Mutating a minibinder against a DNA methylase from Actinomycetes

The target is a DNA methylase/restriction enzyme from Actinomycetes, or possibly one domain of it: MIYCLMESDPDGFAFAIIESRMFMAWQKGIGGRLKSACNFSNTVVWNNLPLPEITDDMRAQIIAAGQRILDVRKQHSGQSLADLYDPYVMPLDLRKAHEDLDKLVDRAFGAPRWFGSDDDARLQLLFADYARLTRTKERR

The starting binder is: SDELVRRFRELMPNPDDAQLVVSAYELLVRNGKPEEADRLLERLIEAVRGGASSDEIVELAMEEFARIVQ

In silico complex, binder last:
Amino acid sequence: MIYCLMESDPDGFAFAIIESRMFMAWQKGIGGRLKSACNFSNTVVWNNLPLPEITDDMRAQIIAAGQRILDVRKQHSGQSLADLYDPYVMPLDLRKAHEDLDKLVDRAFGAPRWFGSDDDARLQLLFADYARLTRTKERR
Amino acid sequence: SDELVRRFRELMPNPDDAQLVVSAYELLVRNGKPEEADRLLERLIEAVRGGASSDEIVELAMEEFARIVQ
């Protein structure tokens, strides 16, 4: 349930993180112990995500990349979101907008490289750096 | 092992914190470190029985995870 996060997200930063592959890897990793997939909302996933300290410049870039995804979606307003995100028909500009966001978010979390589709590498990073990352979480 | 995971979940007071630890455990197993993963849970079970809080268990788990994968 993403709407609770969007209500507290005035500049679109939470939206951008939630749309990233880092967030998806965390969601899939936590949900890997599935009691039920419907028991894991974006709110629960977000509250447990170990967010790093992010520079103002990096934060601004992430927000802009999230806004670009929204802008590209508007350019395809004749298609439903389900069609836009179908892997066989996803427009190339939308795919690139997501890849650009994912590179920024991977870097913001301290990844040594863009992980591409390697979600286990993302999870390893998140768990290995959890203590360091959660020190800033206490002030969110 | 599945038995260690079940026992850990029974002992943990906070099920969300237990899920975080089990997710880290499973990542170790699927990345070729099943013995290290079992030793991690054994240590955490001892800590829970010794009175460690759920937050302390998560912190210990992630510190040990980092040591295992470094």
């Amino acid at each position: 349930m993403i709407y609770c996060l969007m209500e507290s997200d005035p500049d679109g930063f939470a939206f951008a993180i939630i749309e990233s592959r880092m967030f998806m890897a965390w969601q899939k990793g936590i949900g890997g112990r599935l009691k039920s997939a419907c028991n894991f909302s974006n709110t629960v996933v977000w509250n447990n995500l170990p967010l790093p300290e992010i520079t103002d410049d990096m934060r601004a870039q992430i927000i802009a990349a999230g806004q670009r995804i929204l802008d590209v979606r508007k350019q395809h307003s004749g298609q439903s979101l389900a069609d836009l995100y179908d892997p066989y028909v996803m427009p190339l500009d939308l795919r690139k907008a997501h890849e650009d966001l994912d590179k920024l978010v991977d870097r913001a979390f301290g990844a040594p490289r863009w992980f591409g589709s390697d979600d286990d590498a993302r999870l390893q990073l998140l768990f290995a750096d959890y203590a360091r990352l959660t020190r800033t979480k206490e002030r969110r | 092992s599945d038995e260690l995971v079940r026992r850990f979940r029974e002992l943990m007071p906070n099920p969300d914190d237990a899920q975080l630890v089990v997710s880290a455990y499973e990542l170790l197993v699927r990345n070729g470190k099943p013995e290290e993963a079992d030793r991690l849970l054994e240590r955490l079970i001892e800590a829970v029985r010794g009175g460690a809080s759920s937050d302390e268990i998560v912190e210990l788990a992630m510190e040990e995870f980092a040591r295992i994968v470094q």

Every structure and every verdict on binding here comes from computation rather than measurement.

1. Let's talk about glutamine in place of Val22 and tyrosine in place of Asn31. Together they badly hurt predicted binding. The binder's Val22 rests on the target's Arg33, and Asn31 hydrogen bonds to the target's Asp120. A bulky tyrosine may not fit that small polar site, but the variant has no reliable pose to check, so the starting binder remains the working design.

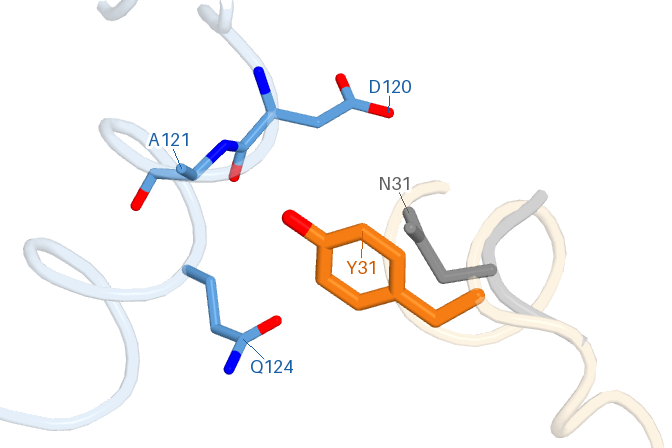
Tyrosine at binder position 31, overlaid on the earlier pose near target Asp120, Ala121 and Gln124, with the old side chain gray, the new one orange and the target blue. Dashes in these pictures mark polar contacts in a single prediction; a bond that most other predictions lack is treated as absent in the text.

2. With methionine in place of Ala24 and glutamine in place of Glu26, the binder is predicted to be far inferior. Ala24 sits against the target's Phe127, and Glu26 forms a salt bridge with the target's Arg33. No convincing complex emerges, so either crowding or the missing charge could be responsible.

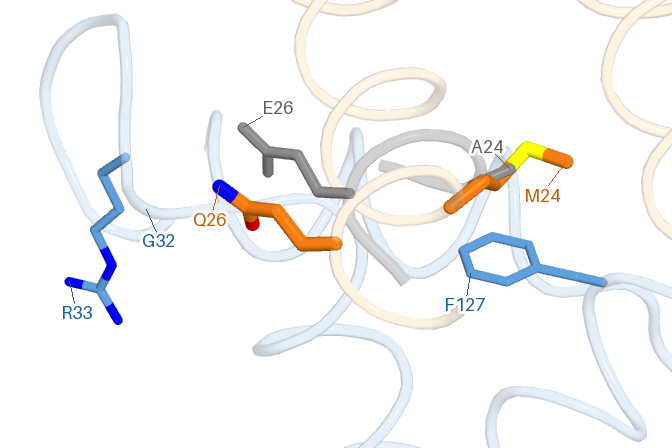
Methionine at binder position 24 and glutamine at 26, with target Gly32, Arg33 and Phe127.

3. The variant with glutamate in place of both Val5 and Gln19 is set against the working design, and its predicted binding is about the same. Position 5 has no lasting target contact either way. Glu19 gains a salt bridge to the target's Arg33 but gives up glutamine's backbone hydrogen bond to Ile30 and its packing on Ile30 and Phe40. That looks like an even trade, and neither mutation is kept.

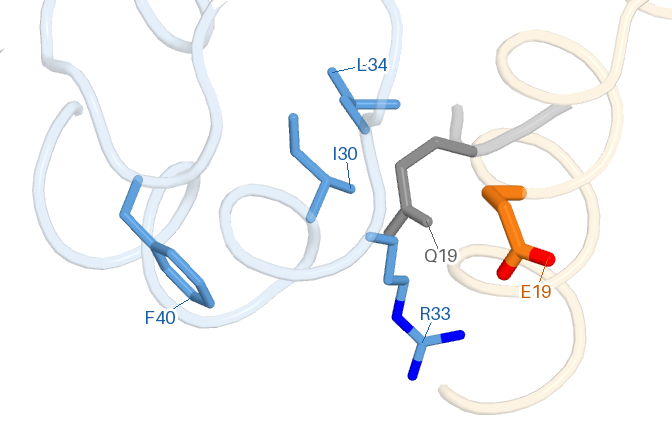
Glutamate at binder position 19, with target Ile30, Arg33, Leu34 and Phe40.

4. With tyrosine in place of Arg9 and tryptophan in place of Asp16, the binder plausibly binds better, going by the prediction. Tyr9 lies on the target's Leu34, ending a like-charge approach to its Arg33. Asp16 has no steady contact, whereas Trp16 spreads over the target's Ile30, Phe40, Val44 and Asn48 and hydrogen bonds to that asparagine. An indole ring suits such a largely hydrophobic patch, though either mutation could contribute. Both enter the working design.

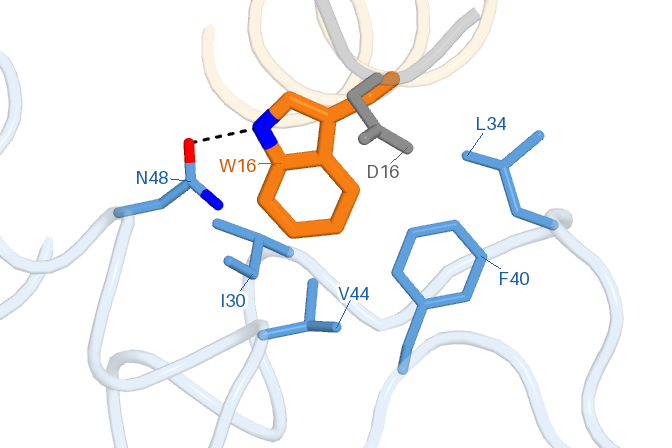
Tryptophan at binder position 16, with target Ile30, Leu34, Phe40, Val44 and Asn48.

5. Phenylalanine in place of Leu27, along with leucine in place of Ala66, seems to enhance predicted affinity. The partners are unchanged: the target's Asp120, Leu123, Gln124 and Phe127 for position 27, and its Ala128 for position 66. The larger side chains may simply cover them more fully. The binder's Trp16 also reaches the target's Trp26 and Val45, while losing its hydrogen bond to Asn48. Both mutations are carried forward.

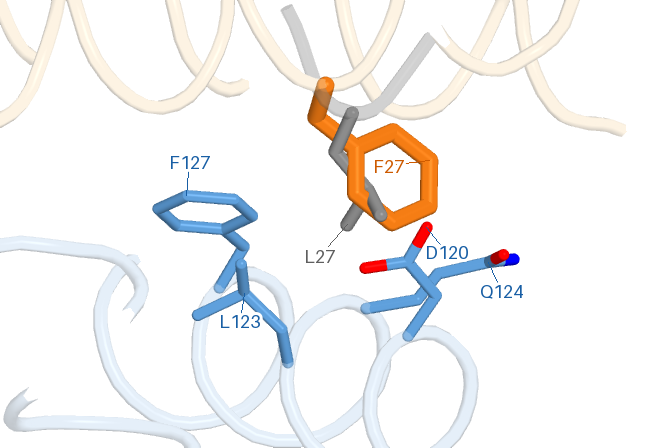
Phenylalanine at binder position 27, with target Asp120, Leu123, Gln124 and Phe127.

6. Next come histidine in place of Trp16 and valine in place of Leu66. This binder is predicted to bind about as strongly as the working design. Val66 still meets the target's Ala128. His16 retains only the target's Phe40 and Val44, losing much of tryptophan's packing and the hydrogen bond it now makes to Tyr130. The contacts don't explain why this costs so little. Trp16 and Leu66 stay.

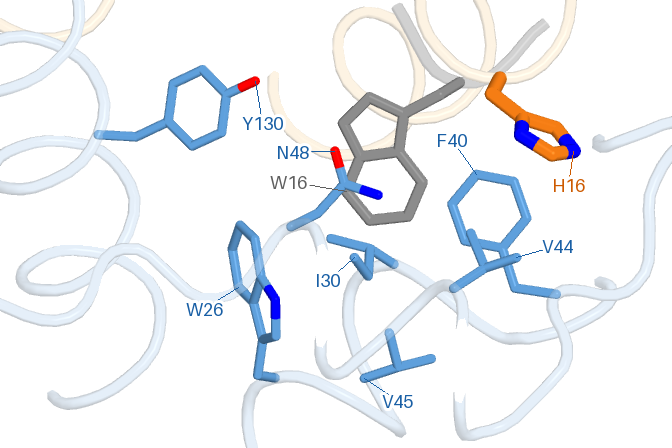
Histidine at binder position 16, with target Trp26, Ile30, Phe40, Val44, Val45, Asn48 and Tyr130.

7. Consider phenylalanine in place of Ser23 and tyrosine in place of Glu63. The pair hurts predicted binding. Phe23 trades serine's hydrogen bond to the backbone of the target's Gly29 for wider packing, including on its Trp26, Leu123 and Phe127. Meanwhile, salt bridges disappear between binder Glu63 and target Arg135, and between binder Glu26 and target Arg33. The ring may be too large here, or the lost charge pairs may outweigh it.

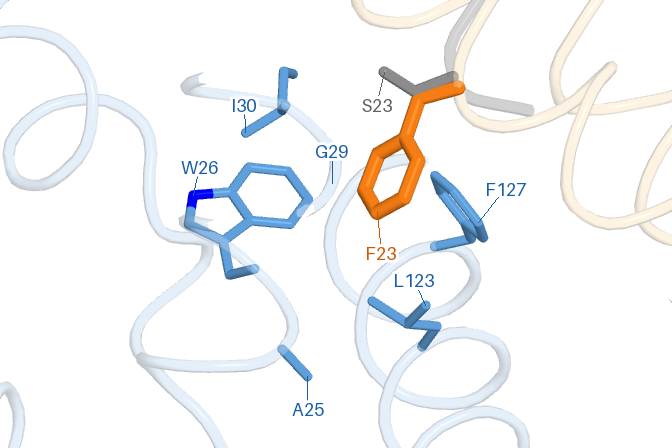
Phenylalanine at binder position 23, with target Ala25, Trp26, Gly29, Ile30, Leu123 and Phe127.

8. With aspartate in place of Trp16 and lysine in place of Asp17, the model gives a far inferior binder. The restored Asp16 touches only the target's Val44, and Lys17 loses aspartate's faint contact with the target's Tyr130. Uncovering the hydrophobic patch is a likely cost, although the charge reversal at 17 could add to it.

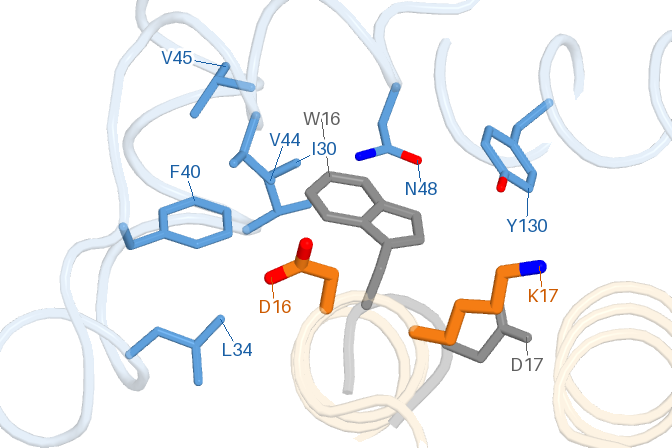
Aspartate at binder position 16 and lysine at 17, with target residues including Ile30, Phe40, Val44 and Tyr130.

9. The variant with isoleucine in place of Val58 and methionine in place of Phe65 is compared with the working design, and its computed binding is far inferior. Ile58 settles more closely on the target's Tyr130, and Met65 still meets the target's Phe127. However, the binder's Trp16 slips off the target's Trp26 and Ile30. These conservative changes on helix 4 may alter how helix 2 sits.

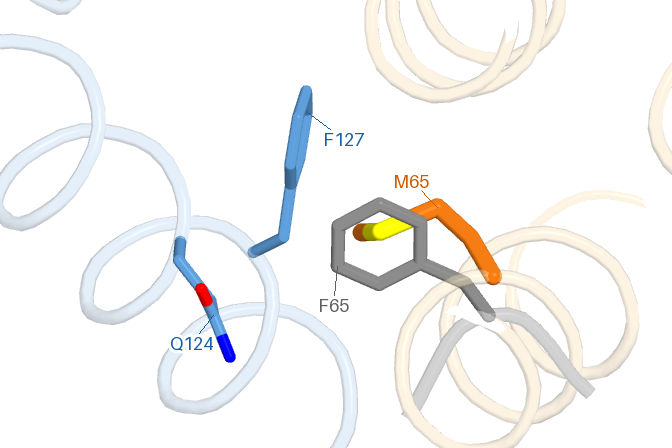
Methionine at binder position 65, with target Gln124 and Phe127.

10. With arginine in place of Tyr9 and alanine in place of Ser23, the prediction is that the binder binds better. Tyr9 by now only grazes the target's Leu34 and Ala37, and the restored arginine only grazes Ala37. Ala23 stays on the target's Ile30 without serine's hydrogen bond to Gly29. A small nonpolar group may suit this spot better than a hydroxyl that must shed water, but the contacts show no clear gain. Both mutations join the working design.

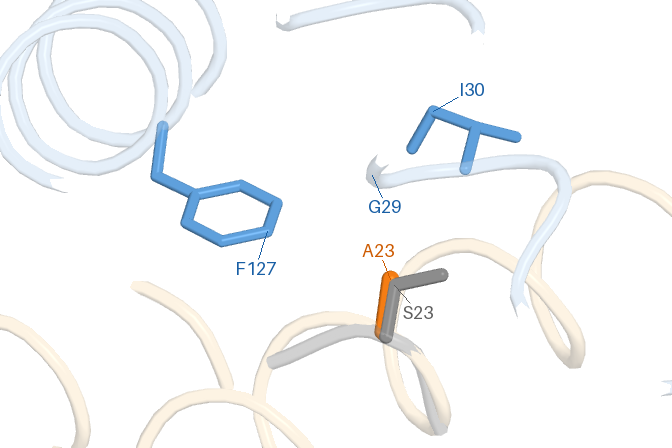
Alanine at binder position 23, with target Gly29, Ile30 and Phe127.

11. Phenylalanine in place of Leu20, together with glutamine in place of Glu56, seems to diminish predicted affinity sharply. Leu20 nestles among the target's aromatic Trp26, Phe127 and Tyr130. With Phe20 the pose shifts, and the ring finds no stable partner. Position 56 stays clear of the target throughout, so a poor fit at 20 is the likelier cause.

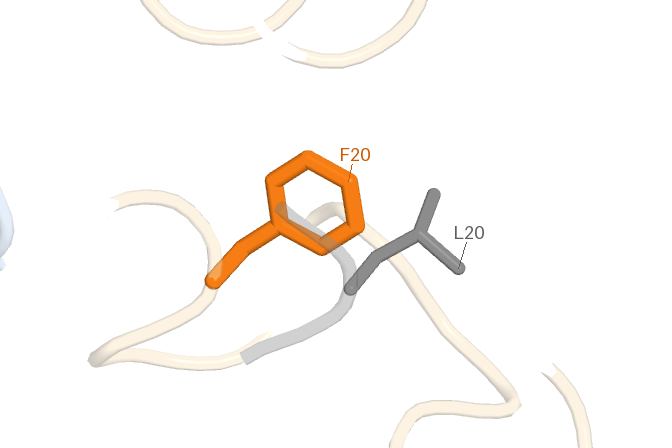
Phenylalanine at binder position 20, with the old binder overlaid on the new pose and no target residue near enough to draw.

12. Now take tyrosine in place of Trp16 and histidine in place of Glu59. This binder is expected to bind much more weakly than the working design. His59 leans on the target's Arg135, which glutamate only brushes. Tyr16 holds just the target's Phe40 and Val44, and the binder's Gln19 loses its backbone hydrogen bond to the target's Ile30. Histidine at 16 has the same reduced footprint in design 6 without this penalty, so lost tryptophan contacts are an incomplete explanation.

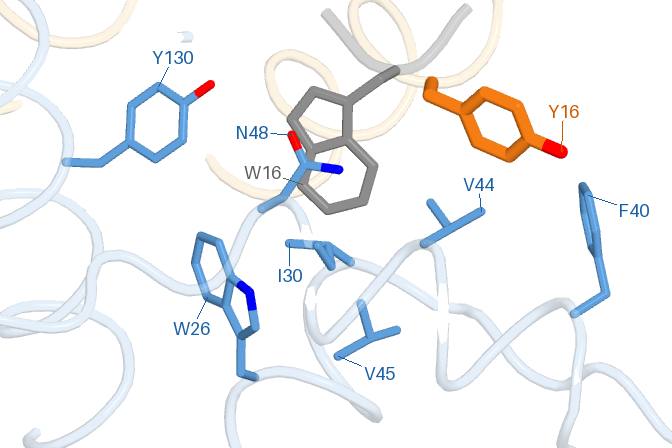
Tyrosine at binder position 16, with target Trp26, Ile30, Phe40, Val44, Val45, Asn48 and Tyr130.

13. Let's look at asparagine in place of Asp55 and alanine in place of Leu66. They leave predicted binding essentially unchanged. Asn55 comes just within reach of the target's Glu138, and Ala66 loses contact with the target's Ala128. Leucine at 66 therefore looks dispensable, hinting that Phe27 matters more in design 5. The working design stays as it is.

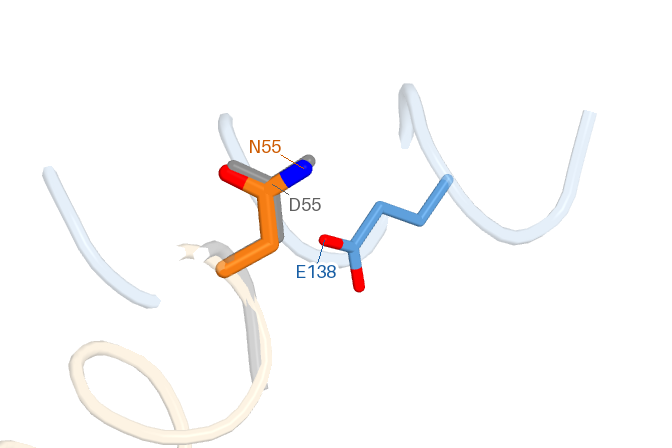
Asparagine at binder position 55, with target Glu138.

14. With asparagine in place of Arg30 and tryptophan in place of Leu66, the binder comes out far inferior in the prediction. Asparagine cannot reproduce Arg30's salt bridge to the target's Asp120, and tryptophan may be too bulky against the target's Ala128. No trustworthy pose is available to separate these possibilities.

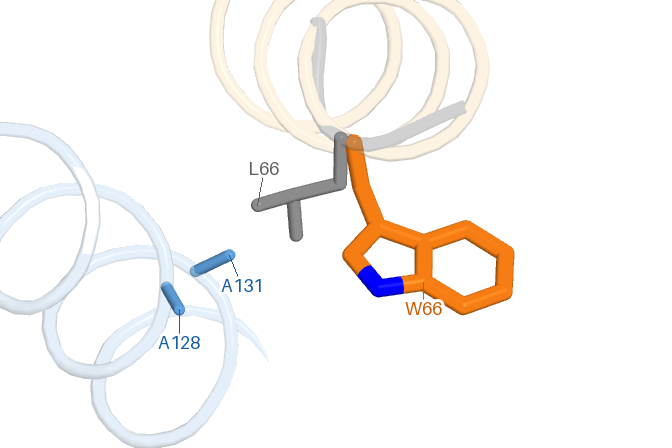
Tryptophan at binder position 66, overlaid on the earlier pose near target Ala128 and Ala131.

15. The variant with lysine in place of Ala24 and leucine in place of Phe27 is weighed against the working design, and its modelled binding is far inferior. It has no dependable pose. Leu27 is compatible with a well-defined interface in the starting binder, so suspicion falls on Lys24, a long, charged side chain where alanine meets the target's Phe127.

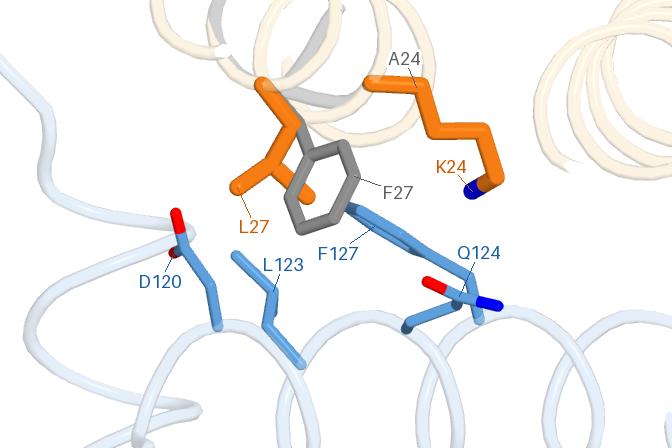
Leucine at binder position 27 and lysine at 24, overlaid on the earlier pose near target Asp120, Leu123, Gln124 and Phe127.

16. With lysine in place of Phe27 and asparagine in place of Glu59, the binder is predicted to bind much worse. Lys27 forms a salt bridge to the target's Asp120, but phenylalanine's packing on Asp120, Leu123 and Gln124 goes, as does the binder's Asn31 hydrogen bond to Asp120. Asn59 only skims the target's Ala131 and Thr134. The new charge pair is probably a poor substitute for the ring.

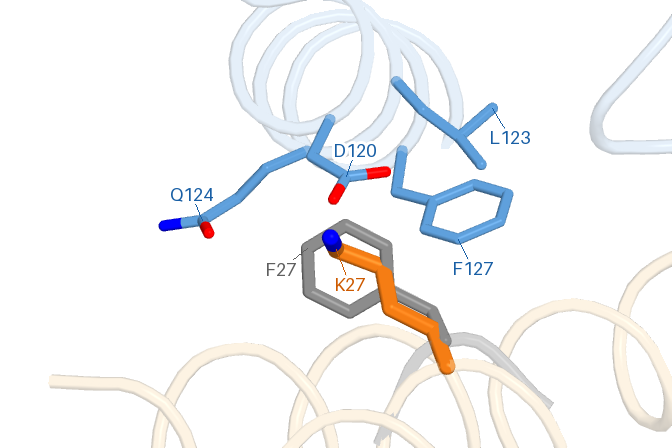
Lysine at binder position 27, with target Asp120, Leu123, Gln124 and Phe127.

17. Asparagine in place of Phe27, plus threonine in place of Val69, seems to diminish computed affinity greatly. Asn27 hydrogen bonds to the target's Gln124 and Asp120 backbone but leaves its Leu123 uncovered, and the binder's Asn31 again lets go of Asp120. Thr69 keeps little of valine's packing on the target's Gln124. Polar contacts apparently fail to replace the nonpolar coverage.

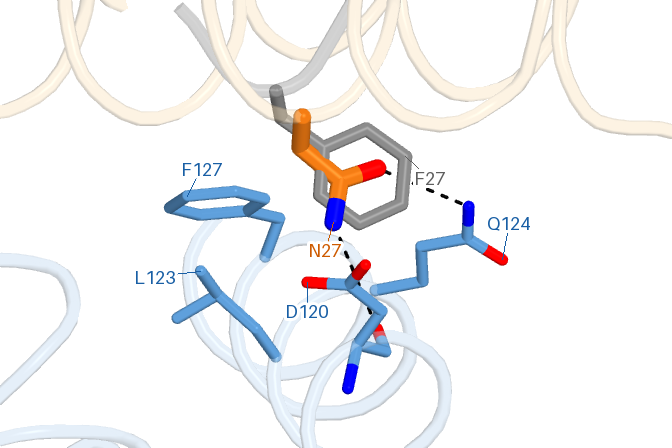
Asparagine at binder position 27, with target Asp120, Leu123, Gln124 and Phe127.

18. Here we have serine in place of Phe27 and lysine in place of Glu59. This binder is predicted to bind far more weakly than the working design. Ser27 scarcely reaches the target's Gln124 and Phe127, Lys59 has no steady contact, and the binder's Val69 comes off Gln124. Serine likely leaves a gap, though a positive charge at 59, near the target's Arg135, may also be unhelpful.

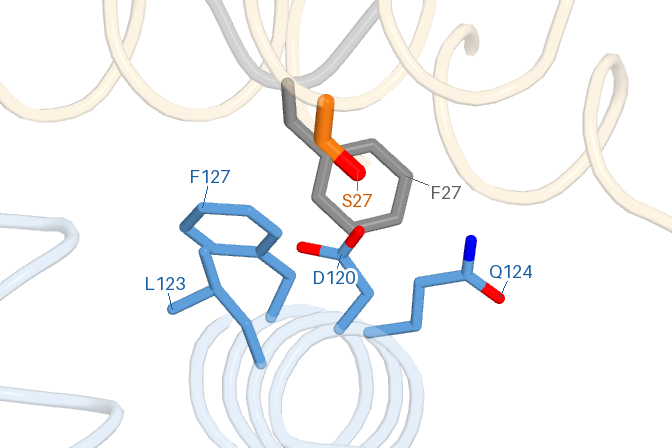
Serine at binder position 27, with target Asp120, Leu123, Gln124 and Phe127.

The best overall is design 10, which has a confidently modelled interface and is predicted to bind far better than the start. It differs from the starting binder by Trp16, Ala23, Phe27 and Leu66.

Its sequence is: SDELVRRFRELMPNPWDAQLVVAAYEFLVRNGKPEEADRLLERLIEAVRGGASSDEIVELAMEEFLRIVQ

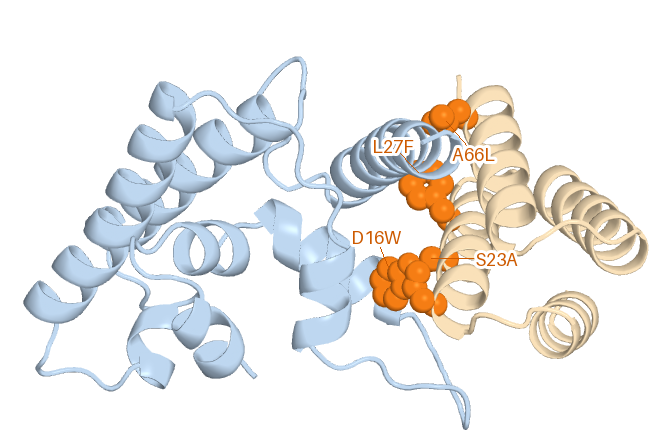
The whole final complex, with the target pale blue, the binder pale orange and the side chains that differ from the start as orange spheres.

So what does this target want? The predictions favor a mostly hydrophobic face on the binder's helix 2, with the caveat that every mutation is tested in a pair. Tryptophan at 16 covers the patch around the target's Ile30, Phe40 and Val44, though a histidine variant holds level. Leucine at 20 fits among the target's Trp26, Phe127 and Tyr130. Alanines suit 23 and 24, against the target's Ile30 and Phe127, and phenylalanine at 27 covers its Leu123 and Gln124.

Around that core, the favored binder keeps Gln19 hydrogen bonded to the backbone of the target's Ile30, and Arg30 and Asn31 paired with the target's Asp120. On helix 4, Met62 and Phe65 support the contact with the target's Phe127, Val69 rests on its Gln124, and position 66 accepts alanine, valine or leucine.

The predictions argue against larger side chains at binder positions 20, 23 and 24, and against polar or charged ones at 27, even when they add a hydrogen bond or salt bridge. More tentatively, they disfavor aspartate or tyrosine at 16, tryptophan at 66, and replacing Arg30, Asn31, Glu59 or Phe65.